# Nanobody variants against a DUF2250 domain-containing protein

The target is a DUF2250 domain-containing protein from Nanoarchaeota, possibly a single domain of it: MKDEEIKLLAKLLSTDPDYLKIMEHLKIANVDYIKNINKYTKIDIDKIQKIILELLDLKIVEEVHLKTVKRTTARLKKQFQVRMHHTYYRLTNLGKLVYRYLRDSK

The starting nanobody, numbered sequentially rather than by an antibody scheme: EVQLVESGGGLVQPGRSLTLSCAASGFTVSSYVMGWYRQAPGKQRELVAAISGLLTYYADSVKGRFTISRDNAKNSIYLQMNSLRPEDTALYYCARLEVGTPHVPQVWGQGTQVTVSS

Predicted complex (target, then binder):
Amino acid sequence: MKDEEIKLLAKLLSTDPDYLKIMEHLKIANVDYIKNINKYTKIDIDKIQKIILELLDLKIVEEVHLKTVKRTTARLKKQFQVRMHHTYYRLTNLGKLVYRYLRDSK
Amino acid sequence: EVQLVESGGGLVQPGRSLTLSCAASGFTVSSYVMGWYRQAPGKQRELVAAISGLLTYYADSVKGRFTISRDNAKNSIYLQMNSLRPEDTALYYCARLEVGTPHVPQVWGQGTQVTVSS
């Protein structure tokens, strides 16, 4: 059952190589945001936005949410504010399994 | 109640075209991975085409001849079948495919028969 789900997702995602490129980048980077994905993959930002929305719907990718901290927050909030103007994404456990299947099927 | 109802099958000559329809109720087709499967006598059911968001997939045996599409206003998916061959003869099923959520069951229609014969 789970193997059939991974195979189906891999078949769908293999129709456009940009899906694999984005997933591979996220696998290597662990977590990233759209402008940085554009920088490394060279895929147009508008296309990356569409791909990320699709991968979110398929549960292959998830948004990363950061915690707020108290006393050290002035320094951390400054760094956190810079990073919080970007939404960060990473592969889910399902996404890692589908990526491995796609990579091995090349 | 979740239902899928296929229609549009029939007997056609080789080289002709058919359009299969699948009307869904009890859920929104645009929120799921949807697919067409077929089963010929004595064979296992096989995935023919799937659609999710902007992505489509086709089995190699039908690529270039079949087109899956979705009409969100009618809550339906379609399979345009062109250049039909005798080996396309099968019972065709619409399915809502289980993806990413282990508690959401795969849902099937009753099937519509396509027979390609001289």
């Amino acid at each position: 059952m789970k193997d059939e789900e991974i195979k189906l997702l891999a078949k769908l995602l293999s129709t456009d190589p940009d899906y694999l490129k984005i997933m591979e980048h996220l696998k290597i980077a662990n977590v990233d945001y759209i402008k940085n994905i554009n920088k490394y993959t060279k895929i147009d930002i508008d296309k990356i936005q569409k791909i990320i929305l699709e991968l979110l719907d398929l549960k292959i990718v998830e948004e990363v949410h950061l915690k707020t901290v108290k006393r050290t927050t002035a320094r951390l909030k400054k760094q956190f504010q810079v990073r919080m103007h970007h939404t960060y994404y990473r592969l889910t456990n399902l996404g890692k399994l589908v990526y491995r299947y796609l990579r091995d099927s090349k | 109640e979740v239902q899928l109802v296929e229609s549009g099958g029939g007997l056609v000559q080789p080289g002709r075209s058919l359009t299969l329809s699948c009307a869904a109720s009890g859920f929104t087709v645009s929120s799921y991975v949807m697919g067409w499967y077929r089963q010929a006598p004595g064979k296992q059911r096989e995935l023919v085409a799937a659609i999710s968001g902007l992505l489509t997939y086709y089995a190699d045996s039908v690529k270039g001849r079949f087109t899956i599409s979705r009409d969100n206003a009618k809550n339906s998916i379609y399979l345009q079948m062109n250049s039909l061959r005798p080996e396309d003869t099968a019972l065709y099923y619409c399915a809502r495919l289980e993806v990413g959520t282990p508690h959401v069951p795969q849902v099937w229609g009753q099937g519509t028969q396509v027979t390609v014969s001289s």

Every structure and outcome here comes from computation, with no measured affinities behind them.

## The contacts with target L8 and L12

Design 1 changes V to R at position 33, in CDR1, and L to M at position 97, in CDR3. The binder's V33 rests on target L12, and its L97 on target L8. In the computational screen, the pair is predicted to weaken binding greatly, and no reliable complex emerges. A charged arginine probably suits this leucine surface poorly, although the methionine may share the blame.

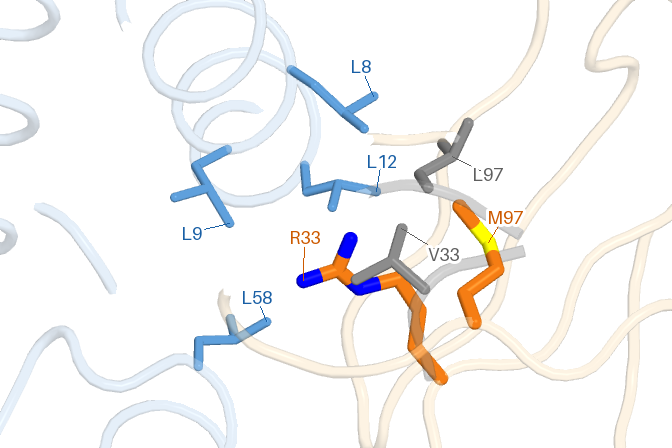
V to R at position 33 and L to M at position 97, with old side chains gray, new ones orange, and target L8, L9, L12 and L58 blue. Throughout, dashed lines are the polar contacts of just the one model drawn; the description keeps to bonds found in a majority of the models.

## CDR2 and CDR3 along the target helices

Design 2 changes L to V at position 54 and L to I at position 55, both in CDR2. Binder L54 only grazes target E54, while L55 nestles against target L12, L13, Y19 and E54. The changes severely compromise predicted affinity, leaving no trustworthy pose. Both replacements stay hydrophobic but branch closer to the backbone, so shape may be the problem.

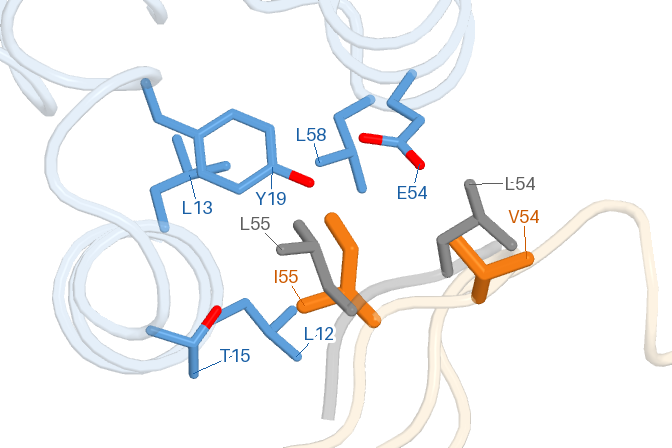
L to V at position 54 and L to I at position 55, near target L12, L13, Y19 and E54.

Design 3 changes L to H at position 54 and G to Y at position 100. The leucine skims target E54, and the glycine's backbone hydrogen-bonds to target E5. The modelled outcome is essentially no change, so the start remains the current lead. The histidine hydrogen-bonds to target Y19 and E54, and the tyrosine lies against target L58, K59 and L94. Losses may offset these gains, since the E5 bond disappears and binder L55 leaves target E54.

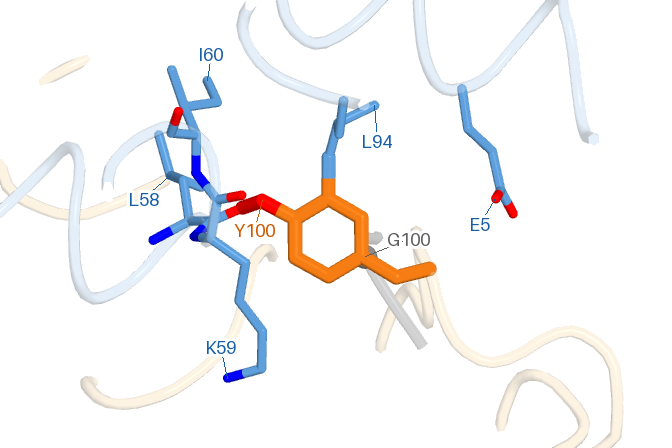
G to Y at position 100, with target E5, L58, K59 and L94.

Design 4 changes S to I at position 52 and L to K at position 55. The serine hydrogen-bonds to target E54, and the leucine sits among target L12, L13, Y19 and E54. This combination is expected to impair binding badly, and its placement is uncertain. Isoleucine lacks the hydroxyl and lysine brings charge to a largely hydrophobic patch, so either could be responsible.

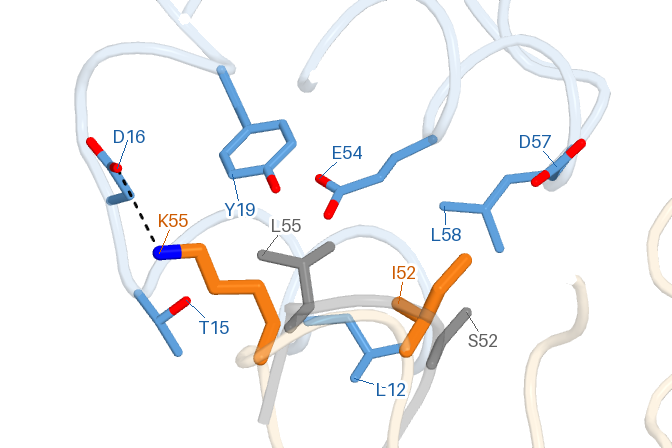
S to I at position 52 and L to K at position 55, near target L12, Y19 and E54.

Design 5 changes S to G at position 52 and T to A at position 101. The serine bonds to target E54, whereas the threonine has no steady partner. The screen predicts weaker binding, with no dependable pose. Losing the serine's hydrogen bond is the likelier cause, though the changes are not tested separately.

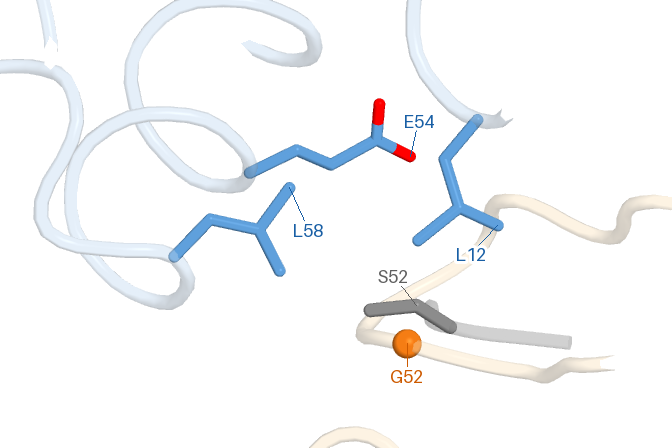
S to G at position 52, with target L12, E54 and L58.

Design 6 changes S to I at position 52 and L to N at position 55, replacing the hydroxyl at target E54 and the leucine on the target's L12, L13 and Y19 patch. Computed affinity falls steeply, and no convincing complex forms. Asparagine is close to leucine in size but polar, which may suit the patch poorly. The isoleucine could also account for both this result and design 4.

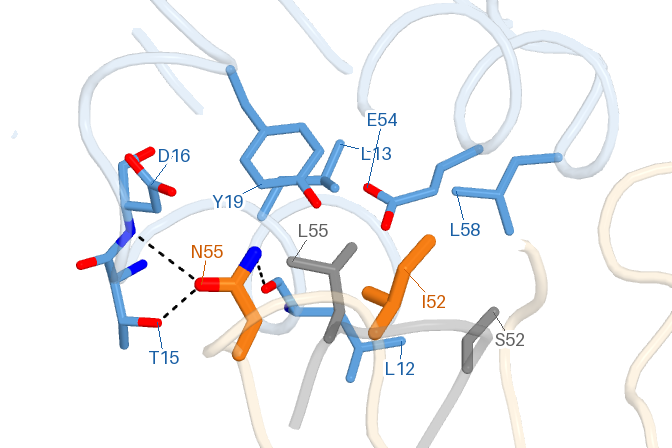
S to I at position 52 and L to N at position 55, near target L12, L13, Y19 and E54.

Design 7 changes P to D at position 102 and P to S at position 105. Neither CDR3 proline touches the target consistently. The predicted outcome is an improvement, and this becomes the current lead. The new residues have no steady contacts either, so they offer no direct explanation. Elsewhere, binder L47 meets target L8 and binder L54 settles on target K50 and E54, while binder L55 leaves E54. Removing the prolines may let the loop relax and the nanobody seat differently.

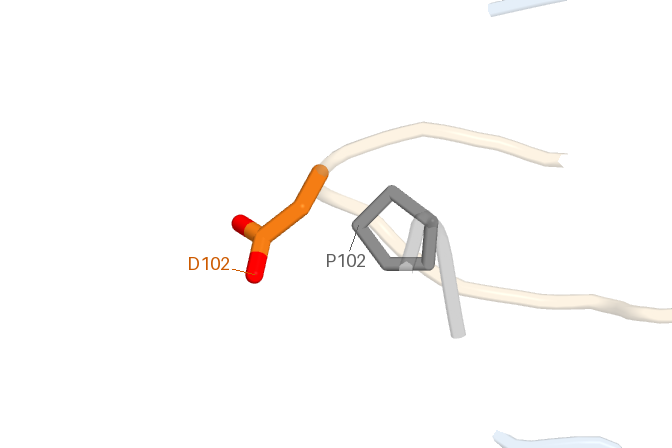
P to D at position 102, with the old binder overlaid on the new pose and no target residue near enough to draw.

Design 8 changes L to G at position 54 and V to N at position 99. In the current lead, the leucine lies against target K50 and E54, with a backbone hydrogen bond to the latter, and the valine touches target L58 and K59. Binding is expected to suffer greatly. There is no reliable pose to inspect, but giving up nonpolar contact in either loop is a plausible cause.

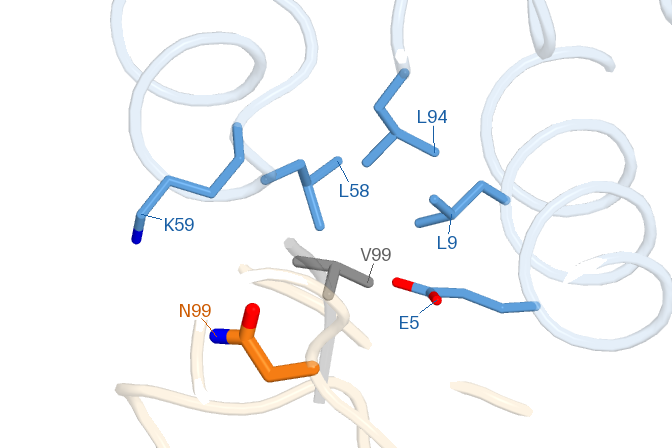
V to N at position 99, with target L9, L58, K59 and L94.

## CDR2 beside target Y19, E54 and D57

Design 9 changes G to R at position 53, where the glycine offers only a backbone hydrogen bond to target E54. In the screen, this is predicted to strengthen binding greatly, and it joins D102 and S105 in the current lead. The arginine keeps the backbone bond and adds a salt bridge to target D57. Its long, positive side chain likely pays off by reaching an acidic partner without sacrificing existing contacts.

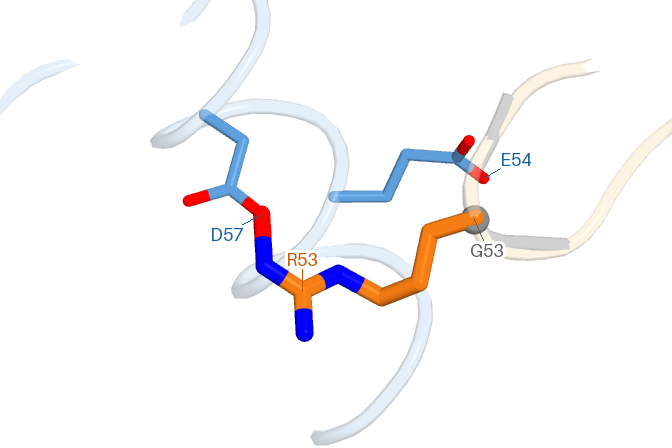
G to R at position 53, with target E54 and D57.

Design 10 changes L to H at position 55, whose leucine covers target L12, L13 and Y19. The change sharply reduces predicted affinity. Histidine hydrogen-bonds to target T15 and Y19 and leans on D16 and Y19, but abandons both target leucines. Binder R53 and L54 also lose their backbone bonds to target E54. The new polar contacts apparently cannot repay the lost hydrophobic fit and loop anchoring.

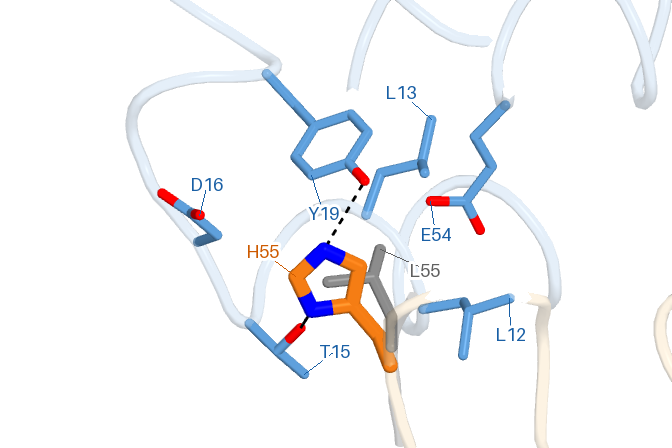
L to H at position 55, with target L12, L13, T15, D16 and Y19.

Design 11 changes L to D at position 54, replacing the side chain that lies along target K50 and E54. The computed outcome for binding is a loss. The backbone bond to E54 survives and binder V99 gains contact with target L58, but the leucine's packing is gone. The aspartate also sits close to the negative E54, which probably repels it.

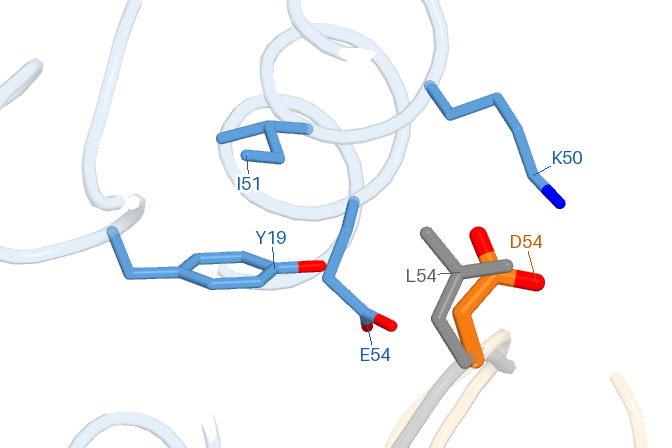
L to D at position 54, with target Y19, K50, I51 and E54.

## The loops around target E54, L58 and K59

Design 12 changes V to I at position 99 and H to Y at position 103. The valine now touches target K59, and the histidine just brushes target M1. The pair is expected to improve binding, and both changes enter the current lead. Isoleucine reaches target L58 as well as K59, while tyrosine still only brushes M1. The extra nonpolar contact is the more visible explanation, but neither change is isolated.

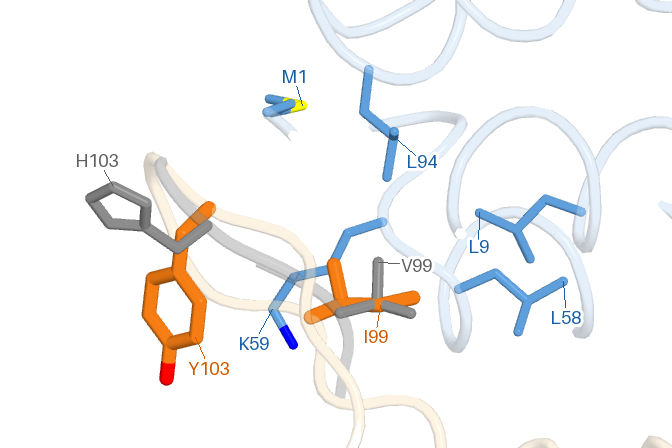
V to I at position 99 and H to Y at position 103, near target M1, L58 and K59.

Design 13 changes S to L at both positions 52 and 105. Binder S52 touches target L12 and hydrogen-bonds to E54, while S105 hardly reaches target E5. The screen predicts much weaker binding. Binder L52 contacts target L12, E54 and L58 without the hydrogen bond, and L105 has no steady partner. The pose shifts, and despite some new contacts, binder V33, R45 and L47 lose target L12, E4 and L8 respectively. Extra bulk at position 52 may push the nanobody out of place.

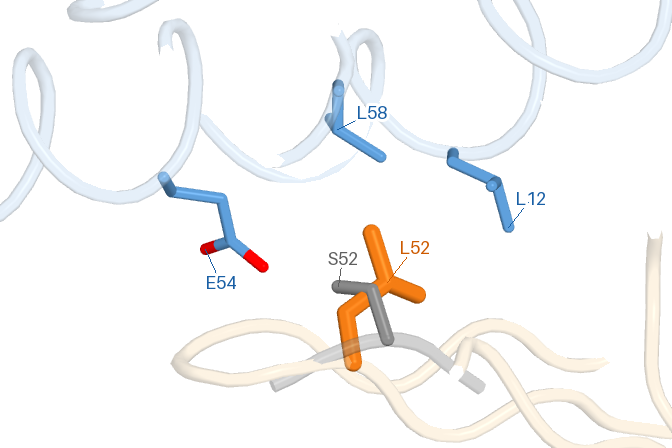
S to L at position 52, with target L12, E54 and L58.

Design 14 repeats L to D at position 54 on the current lead, where the leucine still rests on target K50 and E54. Predicted affinity drops heavily. Aspartate again keeps the backbone bond but puts negative charge beside E54. Binder R53 gains packing on that glutamate, yet binder R45 loses its salt bridge to target E4, and binder Y57 and Q106 stop packing against target T15 and E5. The local mismatch seems to spread across the interface.

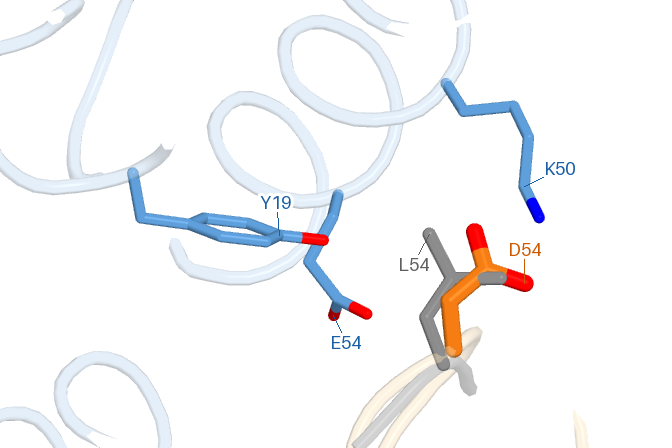
L to D at position 54, with target Y19, K50 and E54.

Design 15 changes I to N at position 99, where isoleucine contacts target L58 and K59. Modelled binding comes out about the same, and the current lead keeps I99. Asparagine hydrogen-bonds to the backbone of target L58 and touches L94. Binder T101 picks up target K59, T92 and N93, while binder V104 leaves target M1. This region appears able to trade one set of contacts for another, which casts suspicion on the glycine in design 8.

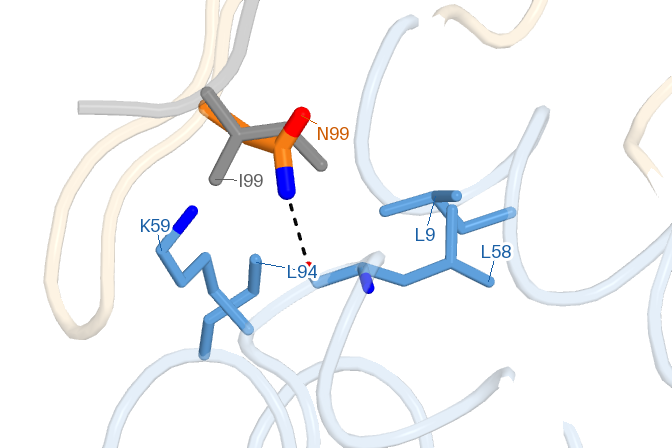
I to N at position 99, with target L9, L58, K59 and L94.

## CDR2 and its neighbours at target L12, Y19 and E54

Design 16 changes L to W at position 55 and I to V at position 99. The leucine contacts target L12, L13 and Y19, and the isoleucine target L58 and K59. The pair is expected to impair binding severely. Valine keeps both partners, while tryptophan retains L12 and Y19 and hydrogen-bonds to Y19, but loses L13. Some contacts appear elsewhere, but binder V33, R45 and L47 come off target L12, E4 and L8. The bulky indole is the likelier culprit.

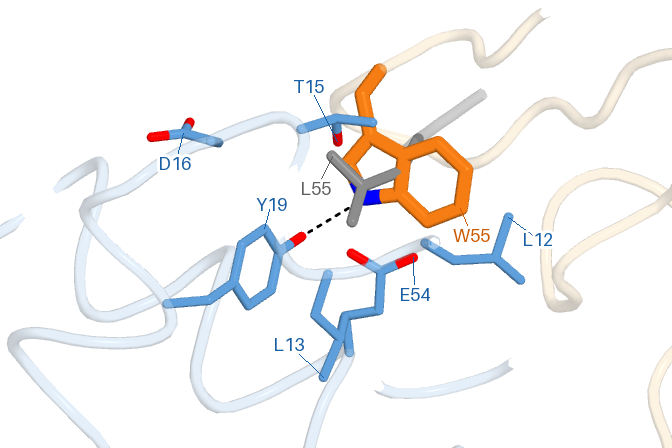
L to W at position 55, with target L12, L13 and Y19.

Design 17 changes V to I at position 33 and L to N at position 54. The valine sits on target L12, and the leucine on target K50 and E54. Binding is predicted to weaken greatly. Isoleucine adds target L58, and asparagine gains a hydrogen bond to E54 but gives up K50. Binder R45 loses target E4, and binder L97 loses target E5 and L9. Either crowding at 33 or poorer packing at 54 could unsettle those contacts.

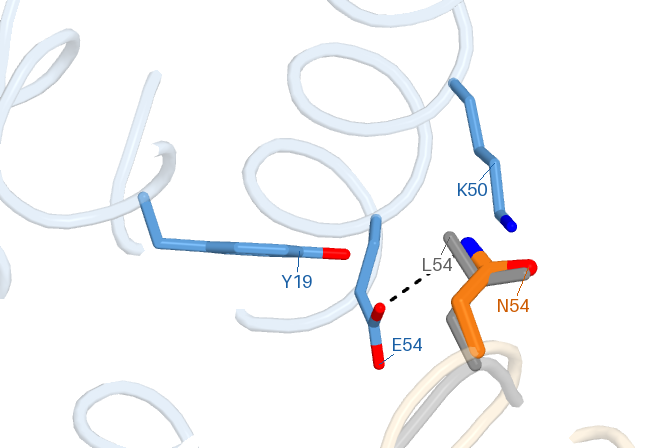
L to N at position 54, with target Y19, K50 and E54.

Design 18 changes L to F at position 55, replacing the leucine against target L12, L13 and Y19. The change badly compromises computed affinity, and no credible pose remains. Since phenylalanine is also hydrophobic, the site probably selects for leucine's size and shape as well as its chemistry.

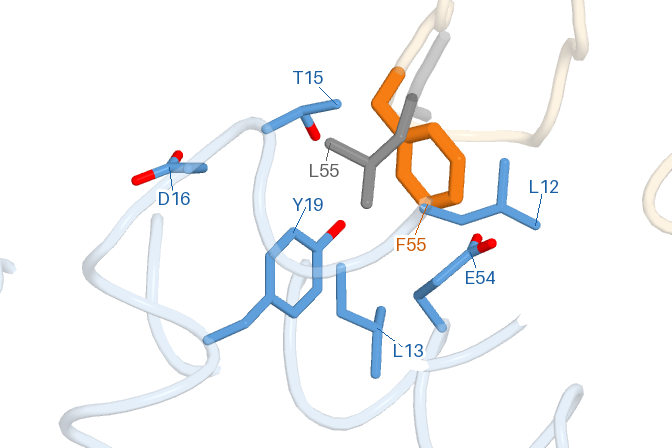
L to F at position 55, with target L12, L13 and Y19.

Design 19 changes R to G at position 53 and L to G at position 54. The arginine pairs with target D57, the leucine lies on target K50 and E54, and both bond to E54 through their backbones. The predicted outcome is a large loss. The glycines scarcely reach E54, and even the backbone bonds vanish, perhaps because the loop becomes too flexible.

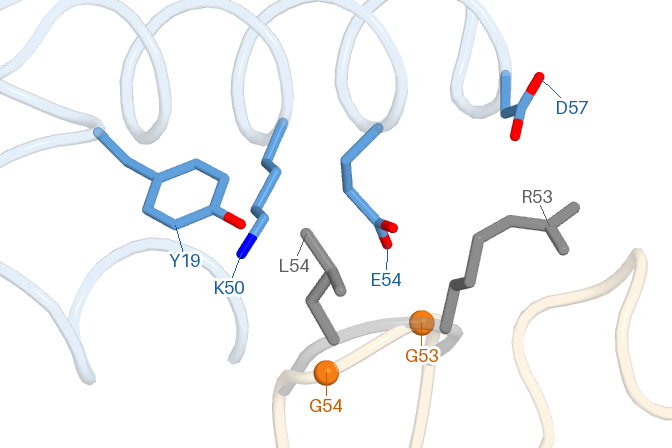
R to G at position 53 and L to G at position 54, near target K50, E54 and D57.

## The whole interface

Design 12 is the best overall, with much stronger predicted binding than the start. It carries G to R at position 53, V to I at 99, P to D at 102, H to Y at 103 and P to S at 105.

Its sequence: EVQLVESGGGLVQPGRSLTLSCAASGFTVSSYVMGWYRQAPGKQRELVAAISRLLTYYADSVKGRFTISRDNAKNSIYLQMNSLRPEDTALYYCARLEIGTDYVSQVWGQGTQVTVSS

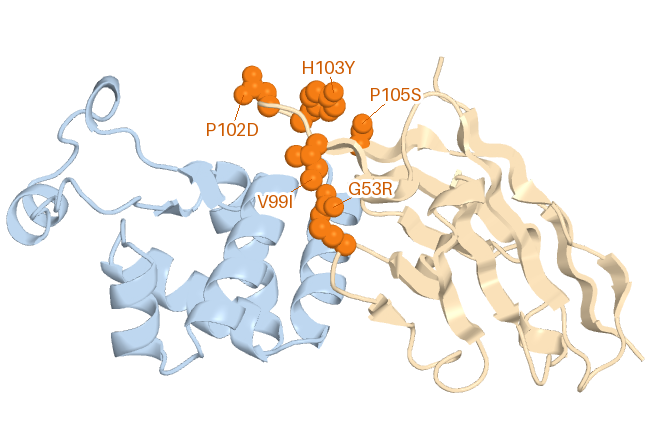
The final complex, with the target pale blue, the binder pale orange and side chains that differ from the start as orange spheres.

The predictions favor a closely fitted CDR2. That means a small hydrogen-bonding serine at 52 for target E54, arginine at 53 for target D57, leucine at 54 along target K50 and E54, and leucine at 55 against target L12, L13 and Y19. Histidine at 54 is tolerated in one paired change, whereas every design replacing L55 fares far worse.

Around this core, binder V33, L47, Y57 and L97 cover the target's L8, L9 and L12 with nonpolar surface. Framework Y37 and R45 meet target E4, and binder V104 and Q106 meet target E5. CDR3 looks more forgiving: position 99 accepts isoleucine or asparagine beside target L58, and replacing the prolines at 102 and 105 together is favored.

The predictions argue against negative charge at 54 and aromatic rings at 55. On the less direct evidence of paired changes, they also disfavor bulk at 52, lysine or asparagine at 55, larger residues at 33, and glycine at 52 or 54. Above all, they favor adding contacts in ways that leave the existing hydrophobic fit and the bonds to target E54 intact.